Scientist: The target is a phage protein: MAKNIHIGLSPLTGTIFAGPARPMKGGPDGAMQFTGEKVDVTAQCLAAVAQKLVDEDRIISWSLPDGIVLQLRADYVEAKNHD

The starting antibody Fv, numbered sequentially along its heavy (HC) and light (LC) chains, is: VH: QVQLQESGPGLVKPSETLSLTCTVSGGDDDHVDNVWGWIRQPPGKGLEWIGSIEDDDGTAYNPSLKSRVTISVDTSKNQFSLKMNSMTAADTAVYYCAREIHLTILTDGFHQAYFVEYWGQGTLVTVSS VL: QSALTQPPSVSGAPGQRVAISCTGSSANIGSRYYFHWYQQLPRTAPKLLIYGNNYRPSGVPDRFSGSQSGTSASLVITGLQPEDEADYFCQSWESSSKASVFGTGTKVTVL

A model of the two together, with the target as the first chain:
């Protein structure tokens, strides 16, 4: 079995899954369906990405249709006292 | 090809709980990311999504119904179910179970799709005293 | 009130072209979300007709086609046939409510 691990996002729940997958037959390019055990990796992925962005002082941007830009960033902020 | 069959009572009294089961048969798919759904259609009217469940128990519900709906799956019996509390006359409808496909494309464009691949035949549920 | 509005009816003679619009009422329906279409023959369950804007499942004739522009979608039937007389529903995802949304439905009449 190959080590092809797909990272996918459930549009239903927003959960990030990792697992083996294949391209969807007759579907759009890039569409994938999981074929084996998939694991919820949401917390792990978010934590790893947040640490990477802060360590690299980096903002990632995607240009979307209609002039919209999607940005991903992470920052340390001080905790609020008594909250 | 996947076949879906609804079962449950056709008549429910006001304020009581509707309980429906969908039995899944057939199919030769090699995937494990099944999504199961419930949709209803009042007589002579349009379609309303009730909610969906993934095989690993992830759920989403129509916000207008969420407080009184529970969907569950039993993969060992190839079944999933709908419970809807506090039924009223407005809940009279044909209830369909469904297999759904979710597409997430995280490459350029970030497209998402959420559609019903297969529908059950539907079962009429009437809410009447 | 549906976030996806369709005309209540359209009609055409056999062999003609008809188009059914599906108009989103919110920016949260549209360019990032594919549109899907279902055909419902009288007294039957709906059936998937078009998914991902323009993909046809096996068995759906190529006279059915779909497209998307922004928050709106269109289903086109060319070479209209008597058996195409049915109700047609669009569907998409409404992100702010996190809900699957069906259009109001369009009855196609073949004259």
């Amino acid at each position: 079995m190959a080590k092809n691990i797909h990272i996918g996002l459930s549009p239903l729940t927003g959960t990030i899954f990792a697992g083996p997958a294949r391209p969807m037959k007759g579907g759009p390019d890039g569409a994938m369906q999981f074929t084996g055990e998939k694991v919820d990796v949401t917390a792990q992925c978010l934590a790893a990405v947040a640490q990477k962005l802060v360590d690299e002082d980096r903002i990632i941007s995607w240009s979307l249709p209609d002039g919209i830009v999607l940005q991903l960033r992470a920052d340390y902020v001080e905790a609020k006292n008594h909250d | 090809q996947v076949q879906l069959q609804e079962s449950g009572p056709g008549l429910v009294k006001p304020s009581e709980t509707l309980s429906l089961t969908c039995t899944v048969s057939g199919g030769d798919d090699d995937h494990v990311d099944n999504v199961w759904g419930w949709i209803r259609q009042p007589p002579g009217k349009g379609l309303e999504w009730i909610g969906s469940i993934e095989d690993d128990d992830g759920t989403a519900y129509n916000p207008s119904l969420k407080s009184r709906v529970t969907i569950s799956v039993d993969t060992s019996k190839n079944q999933f179910s709908l419970k809807m509390n506090s039924m009223t006359a407005a809940d009279t409808a044909v209830y369909y179970c469904a297999r759904e496909i979710h597409l997430t494309i995280l490459t350029d464009g970030f497209h998402q799709a959420y559609f019903v691949e297969y529908w059950g035949q539907g079962t009429l549920v009437t809410v009447s005293s | 009130q549906s976030a996806l509005t369709q005309p209540p009816s359209v009609s055409g003679a056999p062999g003609q072209r008809v188009a059914i619009s599906c108009t989103g009422s919110s920016a949260n329906i549209g360019s990032r979300y594919y549109f899907h279409w279902y055909q419902q023959l009288p007294r039957t369950a709906p059936k998937l007709l078009i998914y991902g804007n323009n993909y046809r499942p096996s068995g759906v004739p190529d006279r059915f086609s779909g497209s998307q522009s922004g928050t709106s979608a269109s289903l086109v039937i060319t070479g209209l046939q008597p058996e195409d007389e049915a109700d047609y529903f669009c569907q998409s995802w409404e992100s702010s409510s996190k809900a699957s949304v069906f259009g109001t439905g369009t009855k196609v009449t073949v004259l």

Colleague: Every structure and effect here is predicted, and none is measured.

Scientist: Does binding get worse or better with HC D33L, D56Q and T104M plus LC K98Y?

Colleague: Better, by prediction, so this becomes the running best. In CDR-H3, HC M104 trades a hydrogen bond to target L9 for a backbone bond to M32 and packing against G8 and M32 through F34. HC L33 pairs with the backbone of target F34, HC Q56 bonds to that of K38, and LC Y98 covers target L12 through G14. More buried surface may help, though no mutation earns sole credit.

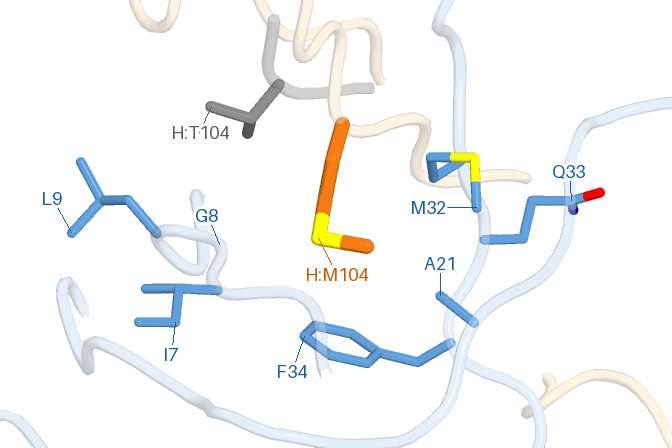
HC T104M near target G8, M32 and F34, with the old side chain gray, the new one orange and target residues blue. In every panel, a dashed line is a polar contact in that particular model; some don't hold up in repeat predictions, and the text doesn't count them.

Scientist: Rate HC S52R, T59V and L106V plus LC Y98E.

Colleague: Very harmful, most likely. HC L106 lay against target H6 and M32, and LC Y98 against L12 through G14. Glutamate may suit that uncharged patch poorly, but the mutant has no reliable modelled placement.

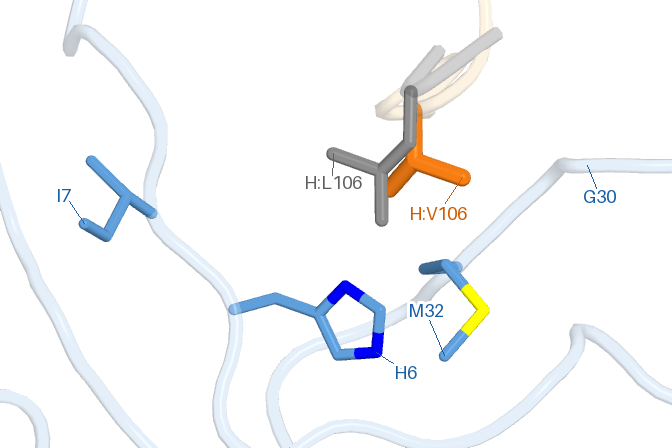
HC L106V near target H6, G30 and M32.

Scientist: Does HC V35Y with LC W93Y bind less or more avidly than the running best?

Colleague: More avidly, by prediction, and both carry forward. HC V35 only grazed target L12, whereas tyrosine hydrogen-bonds to K38. LC Y93 keeps a ring against target P11 and adds a bond to its backbone. Tyrosine's hydroxyl plausibly helps at both sites.

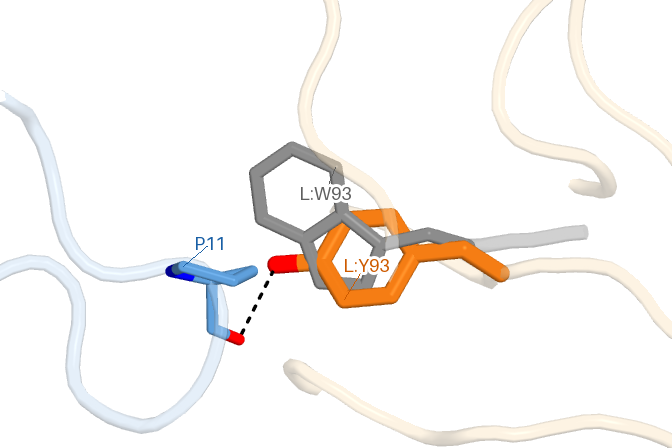
LC W93Y beside target P11.

Scientist: Is binding worse or better with HC E54F, Q56E and D57S plus LC Y55F?

Colleague: Far worse, most likely. In CDR-H2, HC E54 and D57 formed salt bridges with target K38, while HC Q56 bonded to its backbone. Disrupting that polar network is a plausible cause, but the new arrangement is too uncertain to interpret.

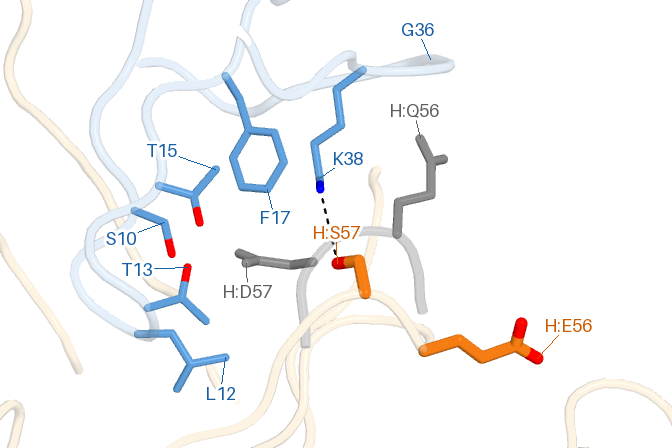
HC D57S and Q56E near target S10, T13 and K38.

Scientist: Rate HC I53L, D57F, L106F and Q112F.

Colleague: Very harmful, by prediction. HC F57 rests against target F17 and K38 but cannot supply aspartate's hydrogen bonds to S10 and T13 or its salt bridge. The other mutated positions keep their contacts, so suspicion falls on HC D57F.

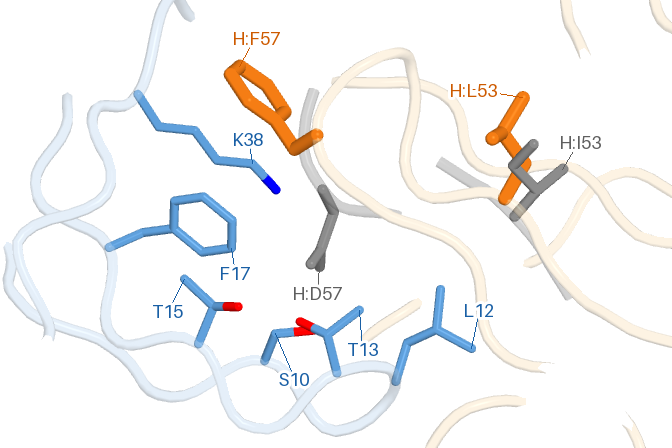
HC D57F and I53L near target S10, L12, F17 and K38.

Scientist: Does HC D57G with LC R32S bind less or more avidly?

Colleague: Less avidly, the prediction says. Glycine gives up every contact HC D57 made, and a new salt bridge from HC D55 to target K38 apparently cannot compensate. LC S32 loses only glancing contacts around target D66.

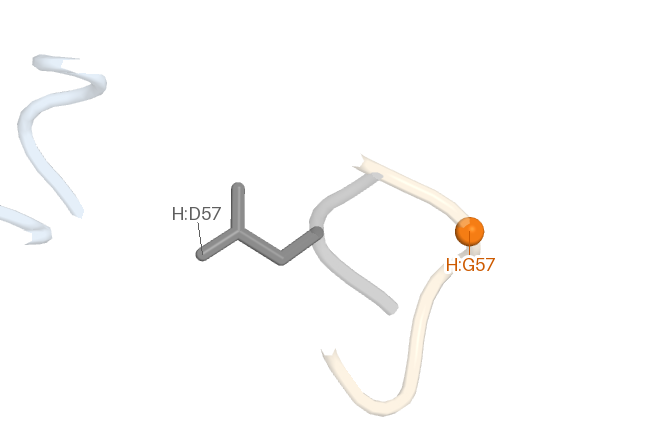
HC D57G, with the old binder overlaid on the new pose.

Scientist: Do HC H31D, Q56D, D57G and G58A make binding worse or better?

Colleague: Worse, most likely. HC D31 and D56 gain salt bridges to target R22 and K38 respectively, but the HC D57 network disappears, as does the bond from HC Y35 to target K38. New charge pairs seem insufficient repayment.

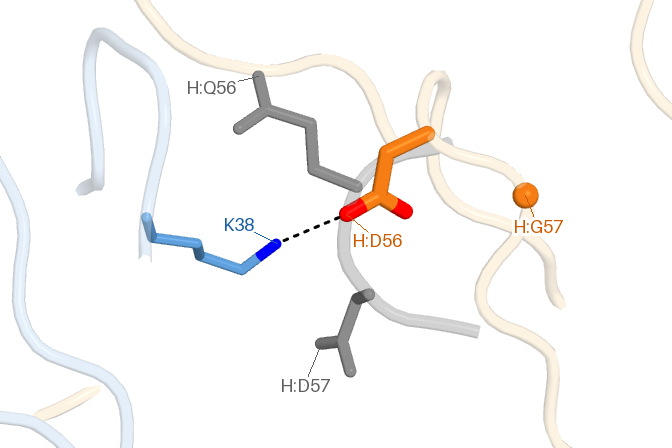
HC D57G and Q56D near target K38, with the old binder overlaid on the new pose.

Scientist: Rate HC L33D, L103S and A113W plus LC Y93A.

Colleague: Harmful, most likely. HC D33 gains a salt bridge to target K38 but loses packing on T35 and G36, and LC A93 lets go of P11. HC S103 swaps packing for a bond to target M32, while HC W113 reaches M24, P28 and A31. The lost packing may outweigh these gains.

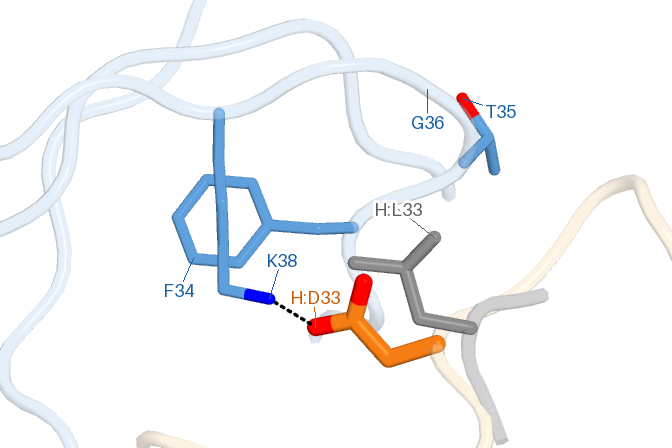
HC L33D near target F34, T35, G36 and K38.

Scientist: Does the mutant with HC H31D, I101R, H102F and D108P bind less or more avidly?

Colleague: More avidly, by prediction, making it the running best. HC D31 gains a salt bridge to target R22, and HC P108 meets W62, where aspartate had no lasting contact. HC F102 shifts from target L12 to P11, while HC R101 gives up M24. Charge pairing and ring packing are plausible contributors, though neither is isolated.

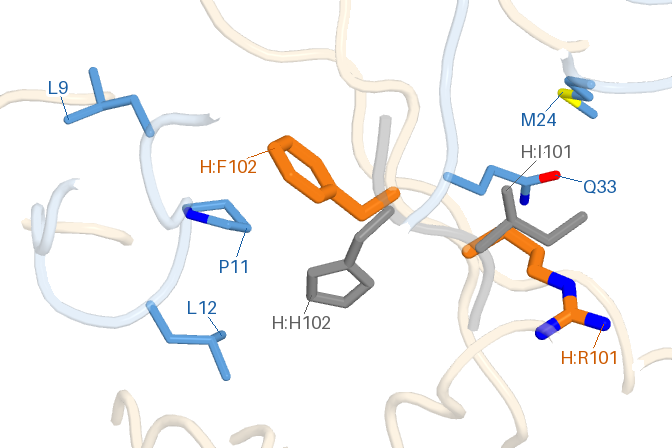
HC H102F and I101R near target P11, L12, M24 and Q33.

Scientist: Is binding worse or better with HC G58T, P108I and Y114F plus LC R32S?

Colleague: Worse, most likely. HC I108 and F114 keep their partners, and HC T58 reaches target T13. However, HC Q56 and D57 each lose a hydrogen bond, which may matter. Serine also drops the contacts with target L64 and D66 that LC R32 makes in the running best.

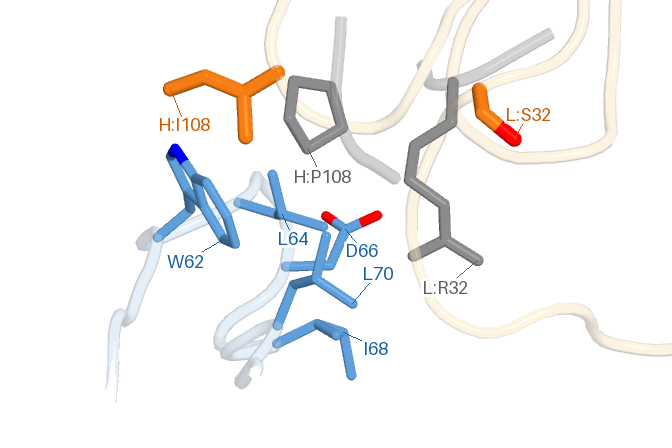
HC P108I and LC R32S near target W62, L64 and D66.

Scientist: Rate HC V32L, Q56D, F102H and Q112T.

Colleague: Harmful, by prediction. HC D56, shorter than glutamine and lacking its donor group, loses the bonds to the backbone of target G36 and K38. HC L32 reaches target R22, while HC D30 loses its salt bridge there. Either loss could contribute.

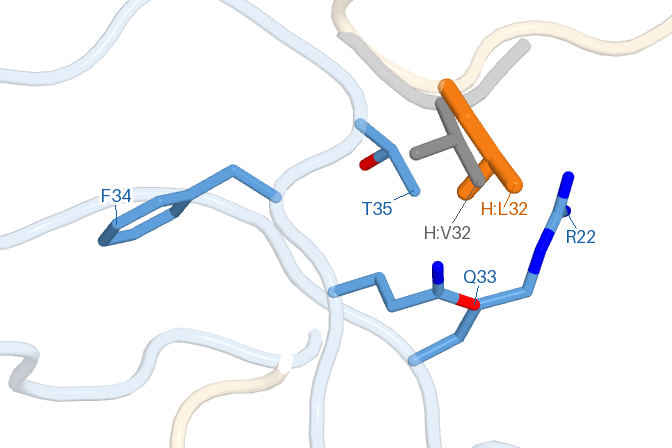
HC V32L near target R22 and Q33.

Scientist: With HC I53F, G58Y, A60E and P108K, is binding less or more avid?

Colleague: Far less avid, most likely. HC K108 leaves target W62, HC E60 puts a charge against nonpolar L12, and HC Q56 loses its hold on G36 and K38. New packing of HC Y58 on target F17 seems poor compensation.

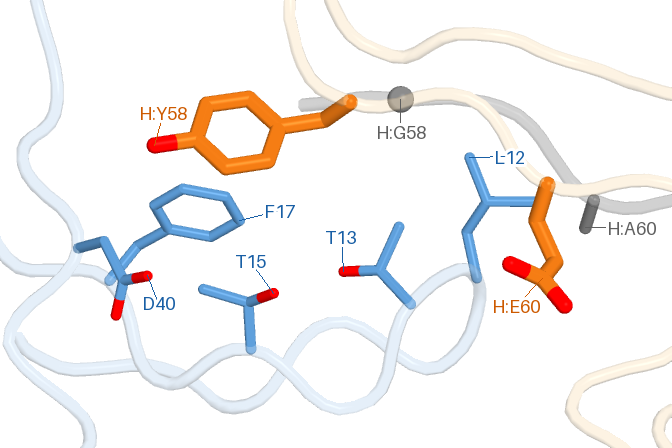
HC G58Y and A60E near target L12, T13 and F17.

Scientist: Does binding get worse or better with HC D57N plus LC S31M, R32W and Y55L?

Colleague: Far worse, by prediction. Despite its similar shape, HC N57 keeps none of aspartate's contacts, and neighbouring HC Q56 detaches too, hinting that the charge matters. LC W32 also loses target L64 and D66, so the cause isn't isolated.

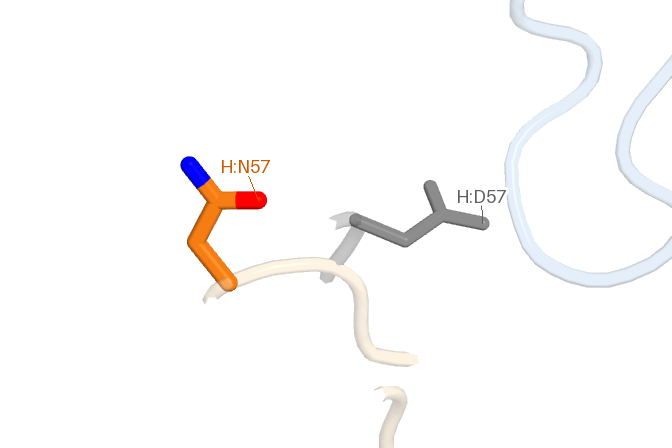
HC D57N, with the old binder overlaid on the new pose.

Scientist: Rate HC V32L, Q56D and Q112T plus LC R32S.

Colleague: Harmful, most likely, even with HC F102 retained. Again HC D56 loses the bonds to target G36 and K38, and HC D30 its bridge to R22, suggesting the same weaknesses. LC S32 also falls out of contact.

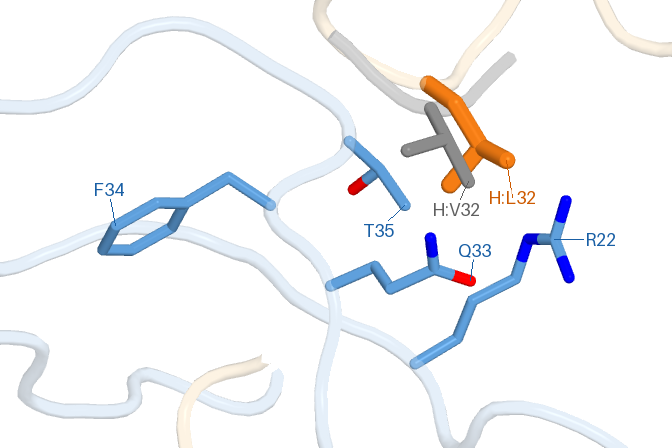
HC V32L near target R22, Q33, F34 and T35.

Scientist: Does HC H111Q with HC Y114L bind less or more avidly?

Colleague: About equally, by prediction, so the running best stays. HC position 111 has no lasting contact either way. HC L114 loses target L12 but keeps P11, so a ring seems dispensable here.

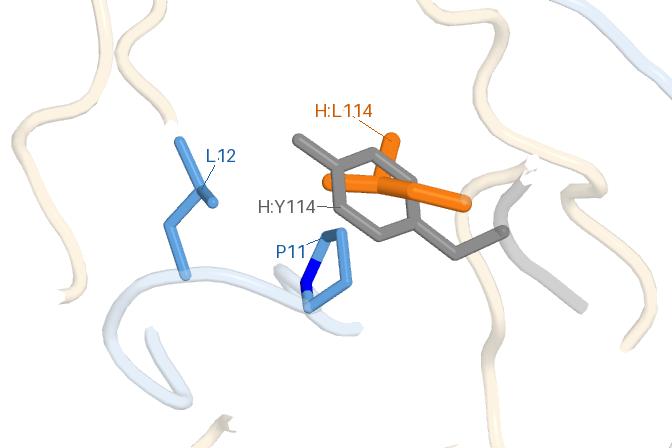
HC Y114L near target P11 and L12.

Scientist: Is binding worse or better with HC D31S and Y35L?

Colleague: Most likely neither, and they aren't kept. HC S31 loses the salt bridge to target R22, and HC L35 keeps L12 but not P11. New CDR-H3 packing on target P11, L12 and G30 may compensate.

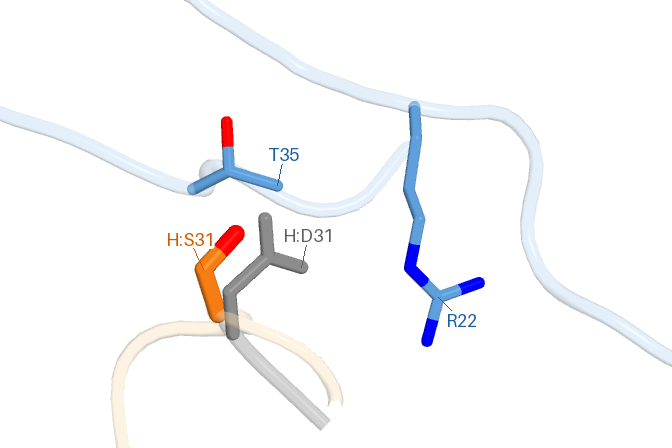
HC D31S near target R22 and T35.

Scientist: Rate HC F102L with LC R32N.

Colleague: Neutral, most likely, leaving the running best unchanged. HC L102 covers target P11 as phenylalanine did. LC N32 loses target L64 and the salt bridge to D66, suggesting those contacts contribute little.

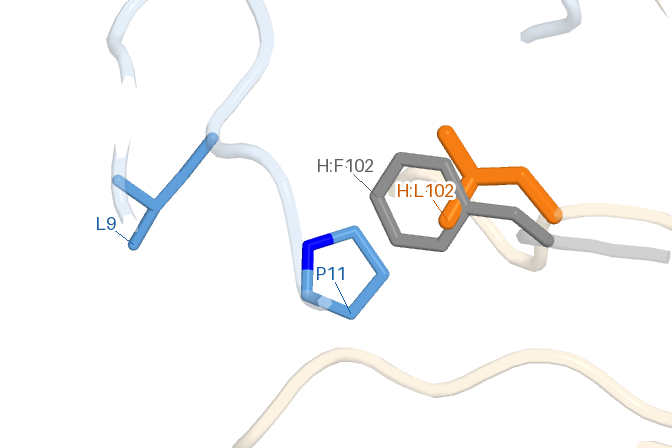
HC F102L near target L9 and P11.

Scientist: Which design is best overall?

Colleague: The one with HC H31D, D33L, V35Y, D56Q, I101R, H102F, T104M and D108P plus LC W93Y and K98Y. It has a confidently modelled interface and is predicted to be far better than the start: VH: QVQLQESGPGLVKPSETLSLTCTVSGGDDDDVLNYWGWIRQPPGKGLEWIGSIEDQDGTAYNPSLKSRVTISVDTSKNQFSLKMNSMTAADTAVYYCARERFLMILTPGFHQAYFVEYWGQGTLVTVSS VL: QSALTQPPSVSGAPGQRVAISCTGSSANIGSRYYFHWYQQLPRTAPKLLIYGNNYRPSGVPDRFSGSQSGTSASLVITGLQPEDEADYFCQSYESSSYASVFGTGTKVTVL

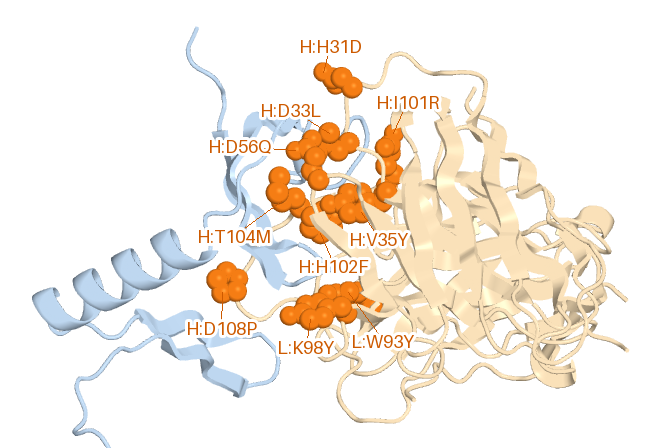
The final complex, with the target pale blue, the binder pale orange and side chains changed from the start as orange spheres.

Scientist: What does this target want from a binder?

Colleague: The predictions favor a polar CDR-H2, with HC D57 bonding to target S10 and T13, HC Q56 to the backbone of G36 and K38, and HC E54 pairing with K38. Alongside it, they favor nonpolar HC L33 and M104 around target M32 through F34, with their backbones paired to that strand, and HC P108 against W62. The target's P11 to G14 turn suits tyrosines at LC 93 and 98, while leucine seems adequate at HC 35, 102 or 114.

They argue against replacing HC D57, putting an acid at HC 56, or placing charges against target L12 and W62. The salt bridges from HC D31 and LC R32 look optional. Because mutations always come in groups here, each preference remains an inference.